The starting design is an antibody Fv set against a carrier domain-containing protein from Sphingomonadaceae, where it covers an acidic stretch of loops and short helical segments. Its heavy and light chains are called HC and LC, and numbering runs sequentially along each chain. All structures and binding effects described here are inferred by computation, not observed in experiments.

Target: MTREEVKRVFAEELESIAPEVDLSTVTDSTNIQEYFDLDSMDIYNLLAALHQRLDVDIPDKDASELLTVKTAVDYLLPALRT

Starting design: VH: DVQLQESGPGLVKPSQSLSLTCSVTGYSITKGLQWNWIRQFPGNKLEWMGYINVLGITKYNPSLKNRVSITRDTSKNQFFLKLNSVTAEDTARYYCTRLRRKIAYWGQGTLVTVSA VL: DIVMTQSQKFMSTSVGDRVSITCKASQNIRNYVAWYQQKPGQSPKLLIYSASNRHTGVPDRFTGSGSGTDFTLTINNMKSEDLADYFCQQMNKGSVTFGAGTKLELK

A model of the two together, with the target as the first chain:
């Protein structure tokens, strides 16, 4: 998958679990947990959704890598190439 | 304890612009997700007008087209509504709000009447 | 554009009754529905979020149910203080849409 495709998947899953989110209104470096006031359940649901859609196991210790679009794509893209 | 308070003229003539201020206390408008304007017509219908987010980016209800603008002054912790070219159909109670999944903060609302 | 339809504009009821107010979304919104109560002269107050979760301080007699497109707010053991307008609401990418509201009146 390309970087743009991974970014699209991340955005779709986040916006699906937190429908108030609109990633077109932020930058890739924006901390989405702080900006959108996401709680731990939102983050947990995001991890589960990404696991199910991308077949990638994301350990809880790595949840902080998904707090910006940039770091989330940087984390997910290598995992998908294996 | 977050409070939102609307202020502005209660009477506006047709074809003029409606301008309102939301003063926020107990929470910074540079936090939270989006800060909204919502109006309620006679007959109780609620209409979301738009928001300004914590980065200053705006989104508007398409039904209002180019008539609405929302701005802010973060140093005063205020955000503003401007609605251009008003008609009697814009007569409503105007609320400023912060809406989240588990949180709904509404101002008291201010009645704006559009009349000659 | 998501339309929220409350088909009953008015409902007459009596103290002690069970009342069900319905809301239909024009497309699948999963459980992302909120219910608001508005009493005369007051701002709307959040009752139910995520279709079925009571907001803090909301009495147990208020319950929310449904998923997908069909949602219901139920008031068990109706009390006179429950006379109000009730609105369903959804949010999609920050855009907000309300139902037209249902007014509860005593017989």
């Amino acid at each position: 998958m390309t970087r743009e495709e991974v970014k699209r998947v991340f955005a779709e899953e986040l916006e699906s679990i937190a429908p108030e989110v609109d990633l077109s209104t932020v930058t890739d470096s924006t901390n989405i947990q702080e900006y959108f006031d996401l709680d731990s359940m939102d983050i947990y649901n995001l991890l589960a959704a990404l696991h199910q859609r991308l077949d990638v196991d994301i350990p809880d210790k790595d949840a902080s890598e998904l707090l910006t679009v940039k770091t989330a794509v940087d984390y997910l893209l290598p995992a998908l190439r294996t | 304890d977050v409070q939102l308070q609307e202020s502005g003229p209660g009477l506006v003539k047709p074809s003029q612009s409606l301008s309102l201020t939301c003063s926020v206390t107990g929470y910074s408008i540079t936090k939270g997700l989006q800060w909204n304007w919502i109006r309620q017509f006679p007959g109780n219908k609620l209409e979301w007008m738009g928001y300004i987010n914590v980065l200053g980016i705006t989104k508007y209800n398409p039904s209002l087209k180019n008539r609405v603008s929302i701005t802010r002054d973060t140093s005063k912790n205020q955000f503003f509504l401007k609605l251009n070219s008003v008609t009697a159909e814009d007569t409503a109670r105007y609320y400023c709000t912060r809406l989240r999944r588990k949180i709904a903060y509404w101002g008291q609302g201010t009645l704006v009447t559009v009349s000659a | 554009d998501i339309v929220m339809t409350q088909s009953q504009k008015f409902m007459s009821t009596s103290v002690g009754d069970r009342v069900s107010i319905t809301c239909k979304a024009s497309q699948n919104i999963r459980n992302y529905v909120a219910w608001y109560q508005q009493k005369p002269g007051q701002s709307p107050k959040l009752l139910i979020y995520s279709a079925s979760n009571r907001h803090t301080g909301v009495p147990d007699r208020f319950t929310g149910s449904g998923s997908g497109t069909d949602f219901t707010l139920t008031i068990n053991n109706m009390k006179s203080e429950d006379l109000a307008d009730y609105f369903c609401q959804q949010m999609n990418k920050g855009s907000v849409t309300f139902g037209a509201g249902t007014k509860l009146e005593l017989k």

HC R98, R101 and K102 form salt bridges with target D37, D42 and D39, respectively, while HC R100 hydrogen-bonds to the backbone of target F36 and D37. HC L33, N53, V54 and L55 gather around target Y35, and HC K59 pairs with target D22. LC R30, Y32, M91, K93 and G94 follow the target from E15 to D22. Each mutant is compared with the best design so far, called the reference.

HC Y51Q probably leaves the binder holding the target less tightly. The CDR-H2 tyrosine only grazes target D22 and T25, yet with glutamine the complex cannot be modelled with confidence. Such light contact does not explain the loss, though the ring may support the surrounding loop.

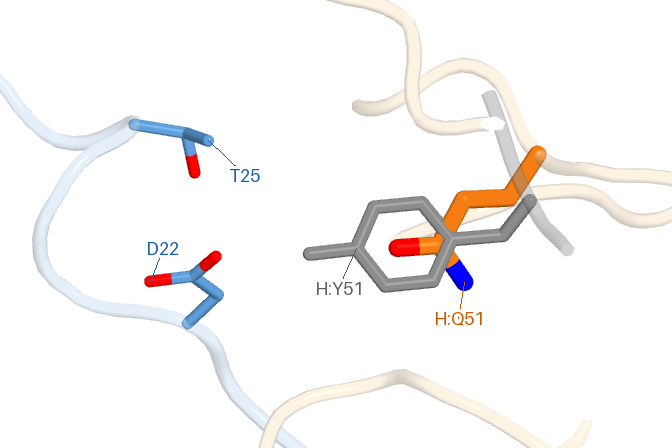
HC Y51Q near target D22 and T25, with the old side chain in gray, the new one in orange and target residues in blue. In every panel, a dashed line is a polar contact in that particular model; some don't hold up in repeat predictions, and the text doesn't count them.

The mutant carrying HC L33W + LC M91W is predicted to bind less well than the reference. HC L33, in CDR-H1, lies against target E20, Y35 and F36, and LC M91, in CDR-L3, also meets target E20. No reliable pose emerges. Two tryptophans could crowd that glutamate, but their effects cannot be separated here.

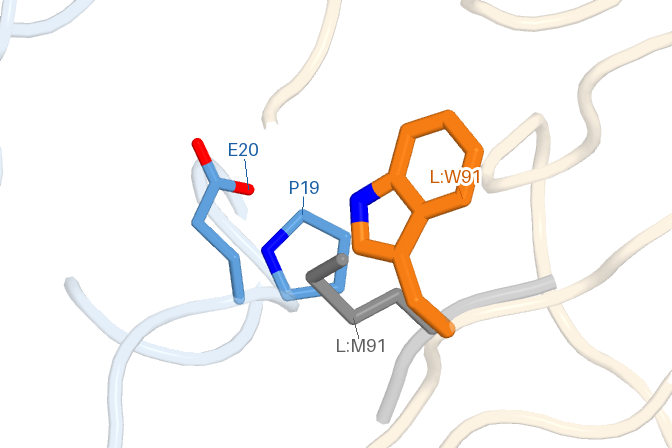
LC M91W laid onto the reference pose, with target P19 and E20.

For HC Y51F, the predicted outcome is a loss of affinity. Phenylalanine keeps the ring that sits near target D22 and T25, but the binder's placement again becomes uncertain. Since only the hydroxyl is removed, aromatic bulk alone seems insufficient here.

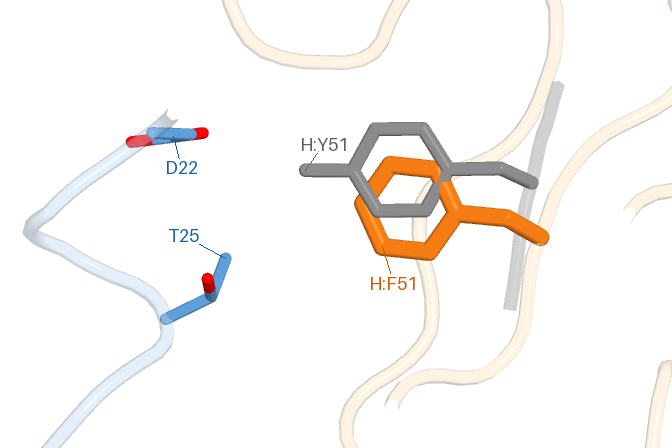
HC Y51F with target D22 and T25.

Modelling HC N53H suggests better binding, and this mutant becomes the reference. The CDR-H2 asparagine touches and hydrogen-bonds to target Y35. Histidine keeps the packing and bonds to that residue's backbone, so a small polar ring appears to suit the site.

Elsewhere, HC R101 gains a salt bridge to target D39, and LC Y32 and M91 gain contact with target A18 and P19, respectively. HC V54 leaves target Y35, HC R98 loses target D37, and HC R101 gives up a backbone bond to target I17.

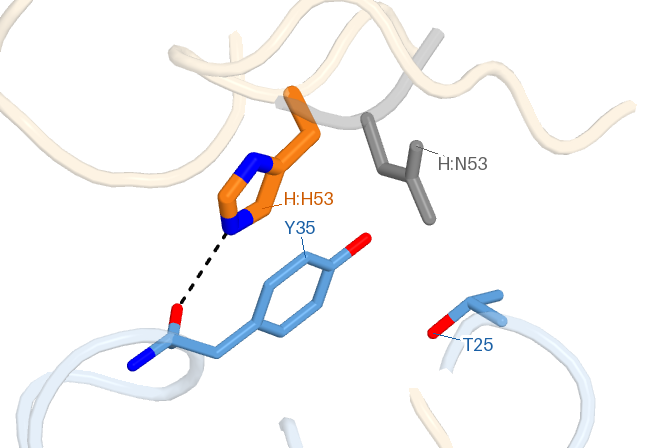
HC N53H with target T25 and Y35.

HC R100H probably makes binding much weaker. In the reference, this CDR-H3 arginine bridges target E20 and D37 and bonds to the D37 backbone. The mutant has no dependable pose. Histidine is shorter and mostly neutral, so it likely cannot serve both carboxylates.

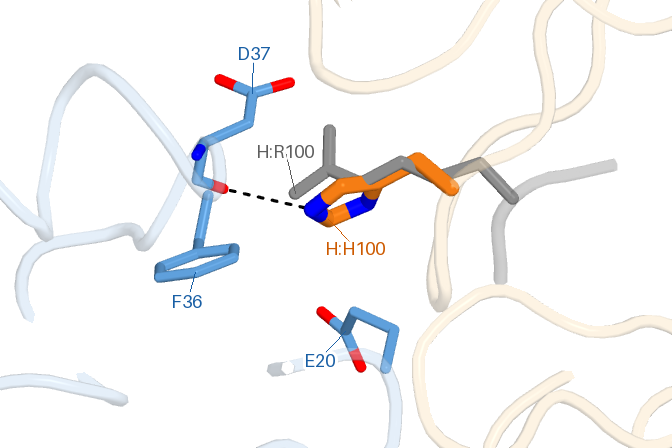
HC R100H with target E20, F36 and D37.

With HC H53L + L55W, the binder is predicted to fall far short of the reference. Both original residues rest on target Y35. Leucine cannot make the histidine's side-chain hydrogen bond, and tryptophan needs more room. Either could be why the model no longer settles on an arrangement.

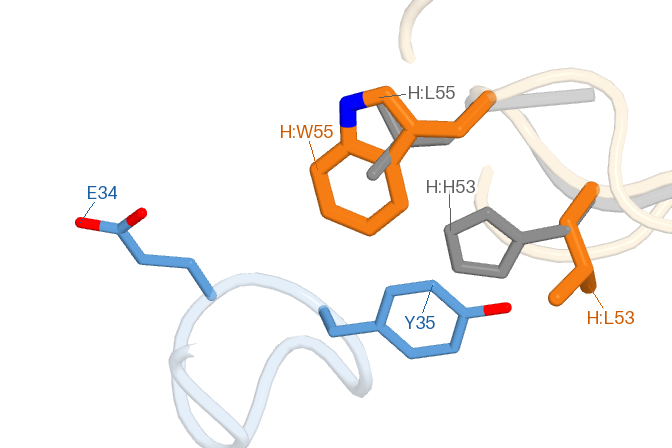
HC H53L + L55W laid onto the reference pose, with target E34 and Y35.

For HC I57T, the prediction is a gain of affinity, and the mutation is kept. Isoleucine at this CDR-H2 position leans on target T25 and Y35. Threonine is similarly branched but has a hydroxyl, and it hydrogen-bonds to target Y35. That bond plausibly accounts for the gain, which comes even as LC R30 loses a backbone bond to target S16.

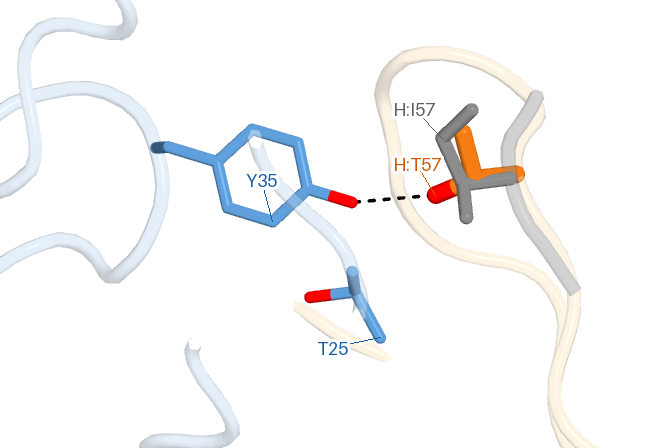
HC I57T with target T25 and Y35.

Modelling HC R100K + LC M91F suggests far poorer binding. The arginine pairs with target E20 and D37, and the methionine lies along target P19 and E20. Lysine keeps the charge with less reach, while phenylalanine replaces a flexible chain with a rigid ring. The complex is too uncertain to show which matters.

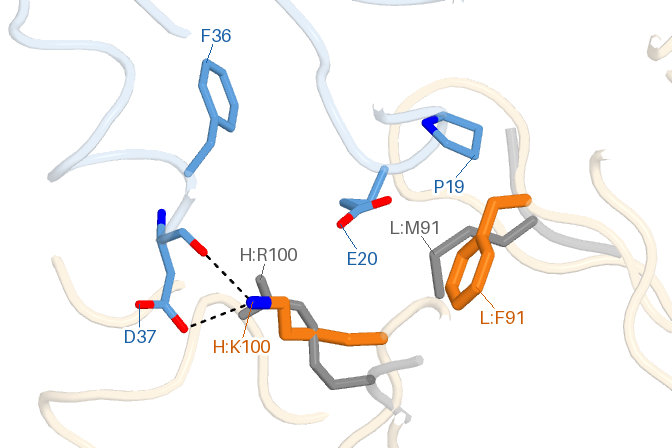
HC R100K + LC M91F with target P19, E20, F36 and D37.

LC R30S probably loosens the binder's hold considerably. The CDR-L1 arginine rests against target S16, whereas serine makes no lasting contact. HC R100 also loses its packing on target D37, and HC R101 its salt bridge to target D39. Length, positive charge or both may be useful at this edge of an acidic site.

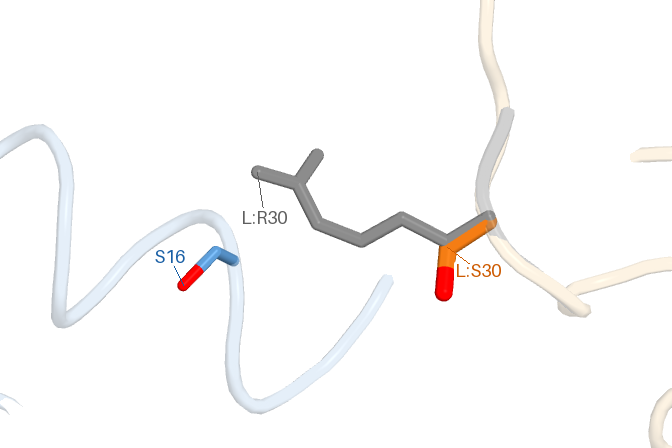
LC R30S with target S16.

The mutant carrying HC Y51T is expected to bind far less well than the reference. The tyrosine now only brushes target T25, but threonine leaves the binder without a convincing pose. Neither a ring alone nor a smaller polar residue replaces it, which hints at a structural role for the whole side chain.

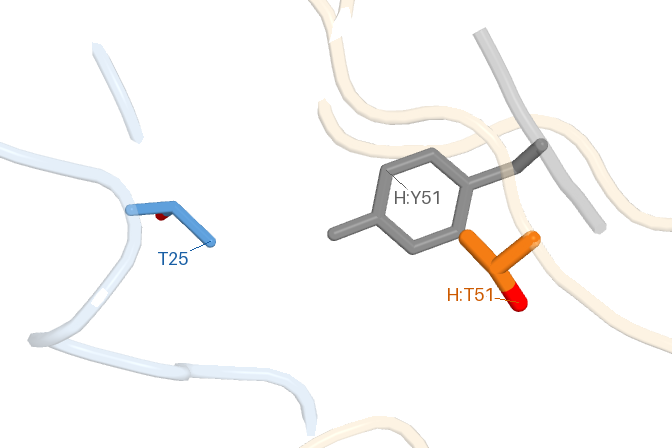
HC Y51T with target T25.

For HC L33W alone, the predicted outcome is a large loss of affinity. Tryptophan touches target E20 and F36 just as leucine does, and HC R100 gains a bond to the target F36 backbone. However, HC R101 loses its salt bridge to target D39, and LC Y32 loses both its backbone bond to target I17 and its contact with target A18. The bulky ring may shift the target away from the other loops.

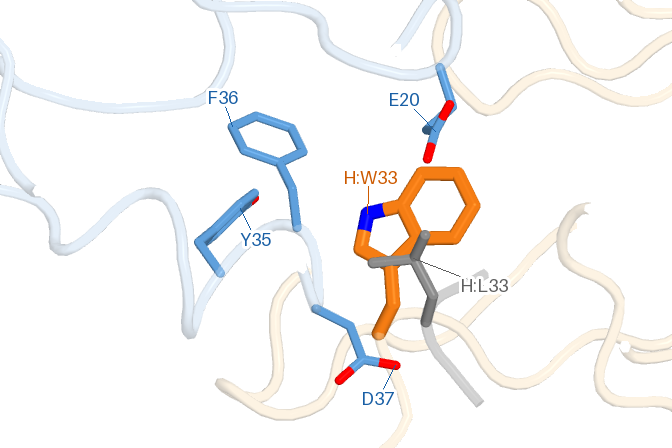
HC L33W with target E20, Y35, F36 and D37.

Modelling HC R101Y + LC K93P points to much poorer binding, with no trustworthy pose. HC R101 pairs with target D39 and D42. LC K93 pairs with target E15, touches target D22 and shares a backbone hydrogen bond with target P19. The mutations remove two positive charges, and proline also constrains the CDR-L3 backbone, so several causes are possible.

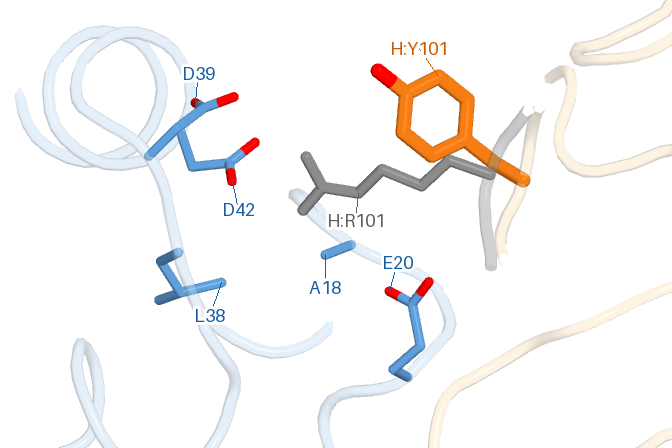
HC R101Y laid onto the reference pose, with target A18, E20, L38, D39 and D42.

HC L33W + H53W probably weakens binding sharply. Large rings replace the leucine beside target E20 and F36 and the histidine bonded to target Y35, and the binder cannot be placed reliably. HC L33W is already costly alone, so this says little about tryptophan at HC 53.

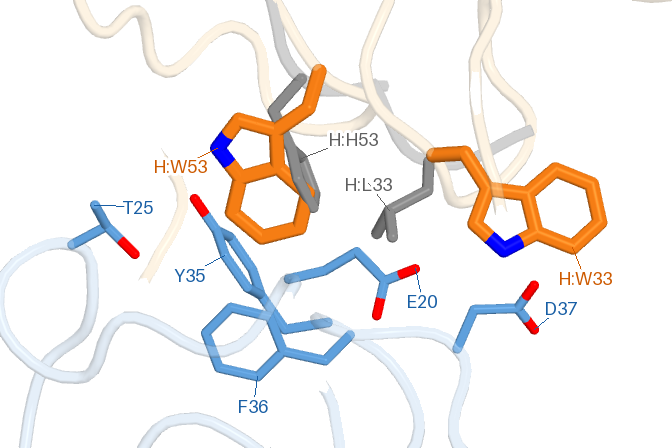
HC L33W + H53W laid onto the reference pose, with target E20, T25, Y35, F36 and D37.

Carrying HC R101N + LC Y32E, the binder is predicted to do far worse than the reference, and its pose is unresolved. Asparagine cannot replace the salt bridges to target D39 and D42. LC Y32, in CDR-L1, covers target A18 and P19 and bonds to the backbone of target S16 through A18. Glutamate removes that ring and brings negative charge toward an acidic surface. Both mutations may contribute.

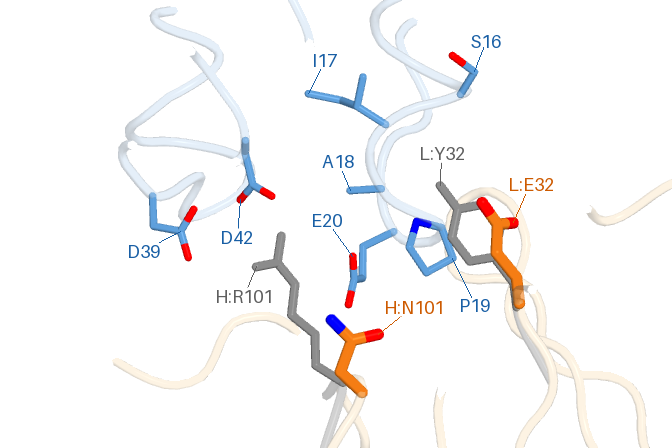
HC R101N + LC Y32E laid onto the reference pose, with target S16, I17, A18, P19, E20, D39 and D42.

For HC H53K + L55E + R101Y + LC K93F, the prediction is a steep drop in affinity. The mutations alter two residues resting on target Y35 and remove the charges that pair with target E15, D39 and D42. No credible complex results. Lost charge complementarity is a plausible cause, but no mutation is isolated.

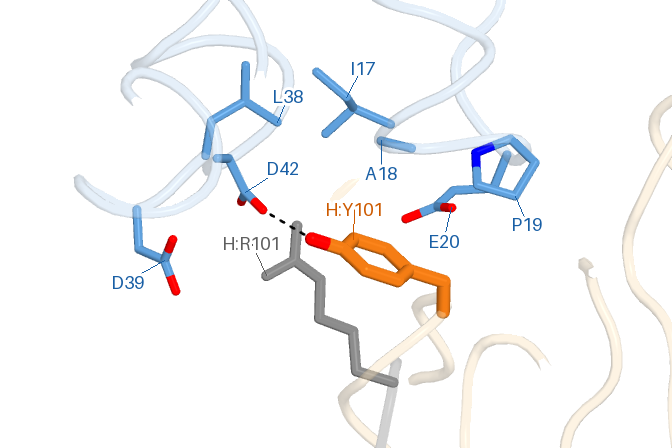
HC R101Y with target I17, A18, P19, E20, L38, D39 and D42.

Modelling HC L33K + W35L + LC R30K + N31T suggests tighter binding, and all four mutations enter the reference. HC K33 lies against target D37, where leucine met target E20 and F36, and neighboring HC Q34 gains a hydrogen bond to the target E20 backbone. LC K30 stays positive but only skims target S16. HC 35 and LC 31 have no sustained target contact before or after. A slender cation near target D37 makes chemical sense, though the credit belongs to the set.

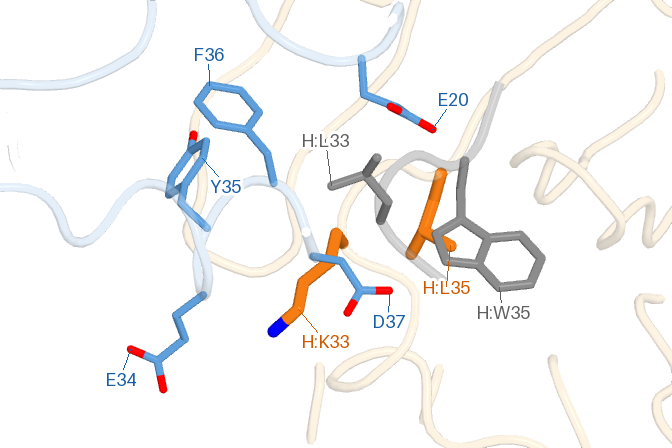
HC L33K + W35L with target E20, E34, Y35, F36 and D37.

HC R100K + LC Y32F probably strengthens binding, and both mutations are carried forward. HC K100 preserves the salt bridges to target E20 and D37 and the D37 backbone bond, and adds a bond to the target F36 backbone. LC F32 gives up the tyrosine's backbone bonds and instead lies against target S16, I17 and P19. Charge and ring are both conserved, but neither mutation is tested alone. The earlier loss with HC R100K may therefore reflect its partner mutation or the different reference.

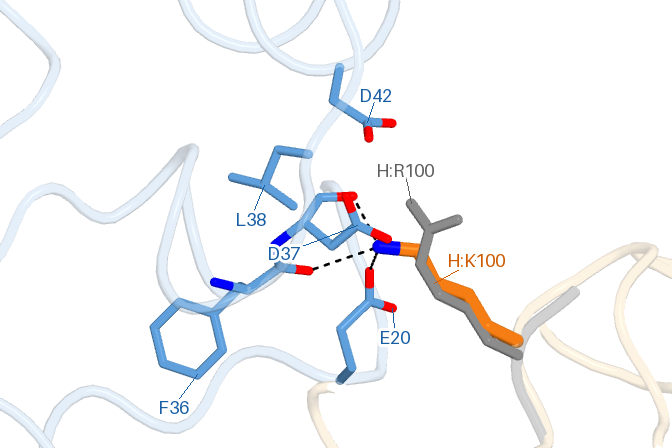
HC R100K with target E20, F36, D37, L38 and D42.

The mutant carrying LC M91F is predicted to bind less well than the reference. Methionine touches target P19 and E20, while phenylalanine keeps only P19. HC R101 gains contact with target A18 and P19, but HC K100 loses its bond to the target F36 backbone. A flexible chain seems to fit better here, consistent with the predicted losses in both earlier mutants that put a ring at LC 91.

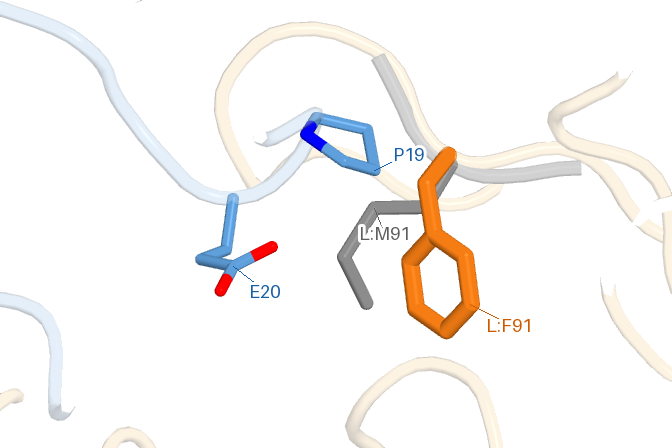
LC M91F with target P19 and E20.

The best design overall carries HC L33K + W35L + N53H + I57T + R100K and LC R30K + N31T + Y32F. It is predicted to bind far better than the starting design, and its interface is modelled with confidence.

Final design: VH: DVQLQESGPGLVKPSQSLSLTCSVTGYSITKGKQLNWIRQFPGNKLEWMGYIHVLGTTKYNPSLKNRVSITRDTSKNQFFLKLNSVTAEDTARYYCTRLKRKIAYWGQGTLVTVSA VL: DIVMTQSQKFMSTSVGDRVSITCKASQNIKTFVAWYQQKPGQSPKLLIYSASNRHTGVPDRFTGSGSGTDFTLTINNMKSEDLADYFCQQMNKGSVTFGAGTKLELK

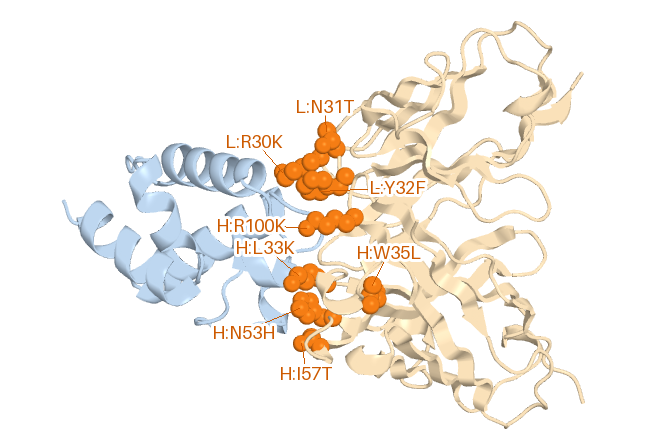
The whole final complex, with the target in pale blue, the binder in pale orange and side chains that differ from the start as orange spheres.

Against this target, the predictions favor positive side chains long enough to reach its acidic residues. In the final model, HC K100 bridges target E20 and D37, HC R101 pairs with target E20 and D42, and HC R98, HC K59 and LC K93 pair with target D37, D22 and E15, respectively. Lysine is also accommodated at HC 33, beside target D37.

Around target Y35, the predictions favor modest hydrogen-bonding residues, histidine at HC 53 and threonine at HC 57, alongside the packing of HC L55. Along target S16 to E20, they favor an aromatic ring at LC 32, flexible methionine at LC 91 and a long basic residue at LC 30, with LC K93 and G94 bonding backbone to backbone with target P19.

They disfavor tryptophan at HC 33, aromatic rings at LC 91, histidine at HC 100 and serine at LC 30. Every mutant that strips the charge from HC R101 or LC K93 is also predicted to lose affinity, although each carries other mutations. HC Y51 appears best left in place, however little of the target it touches.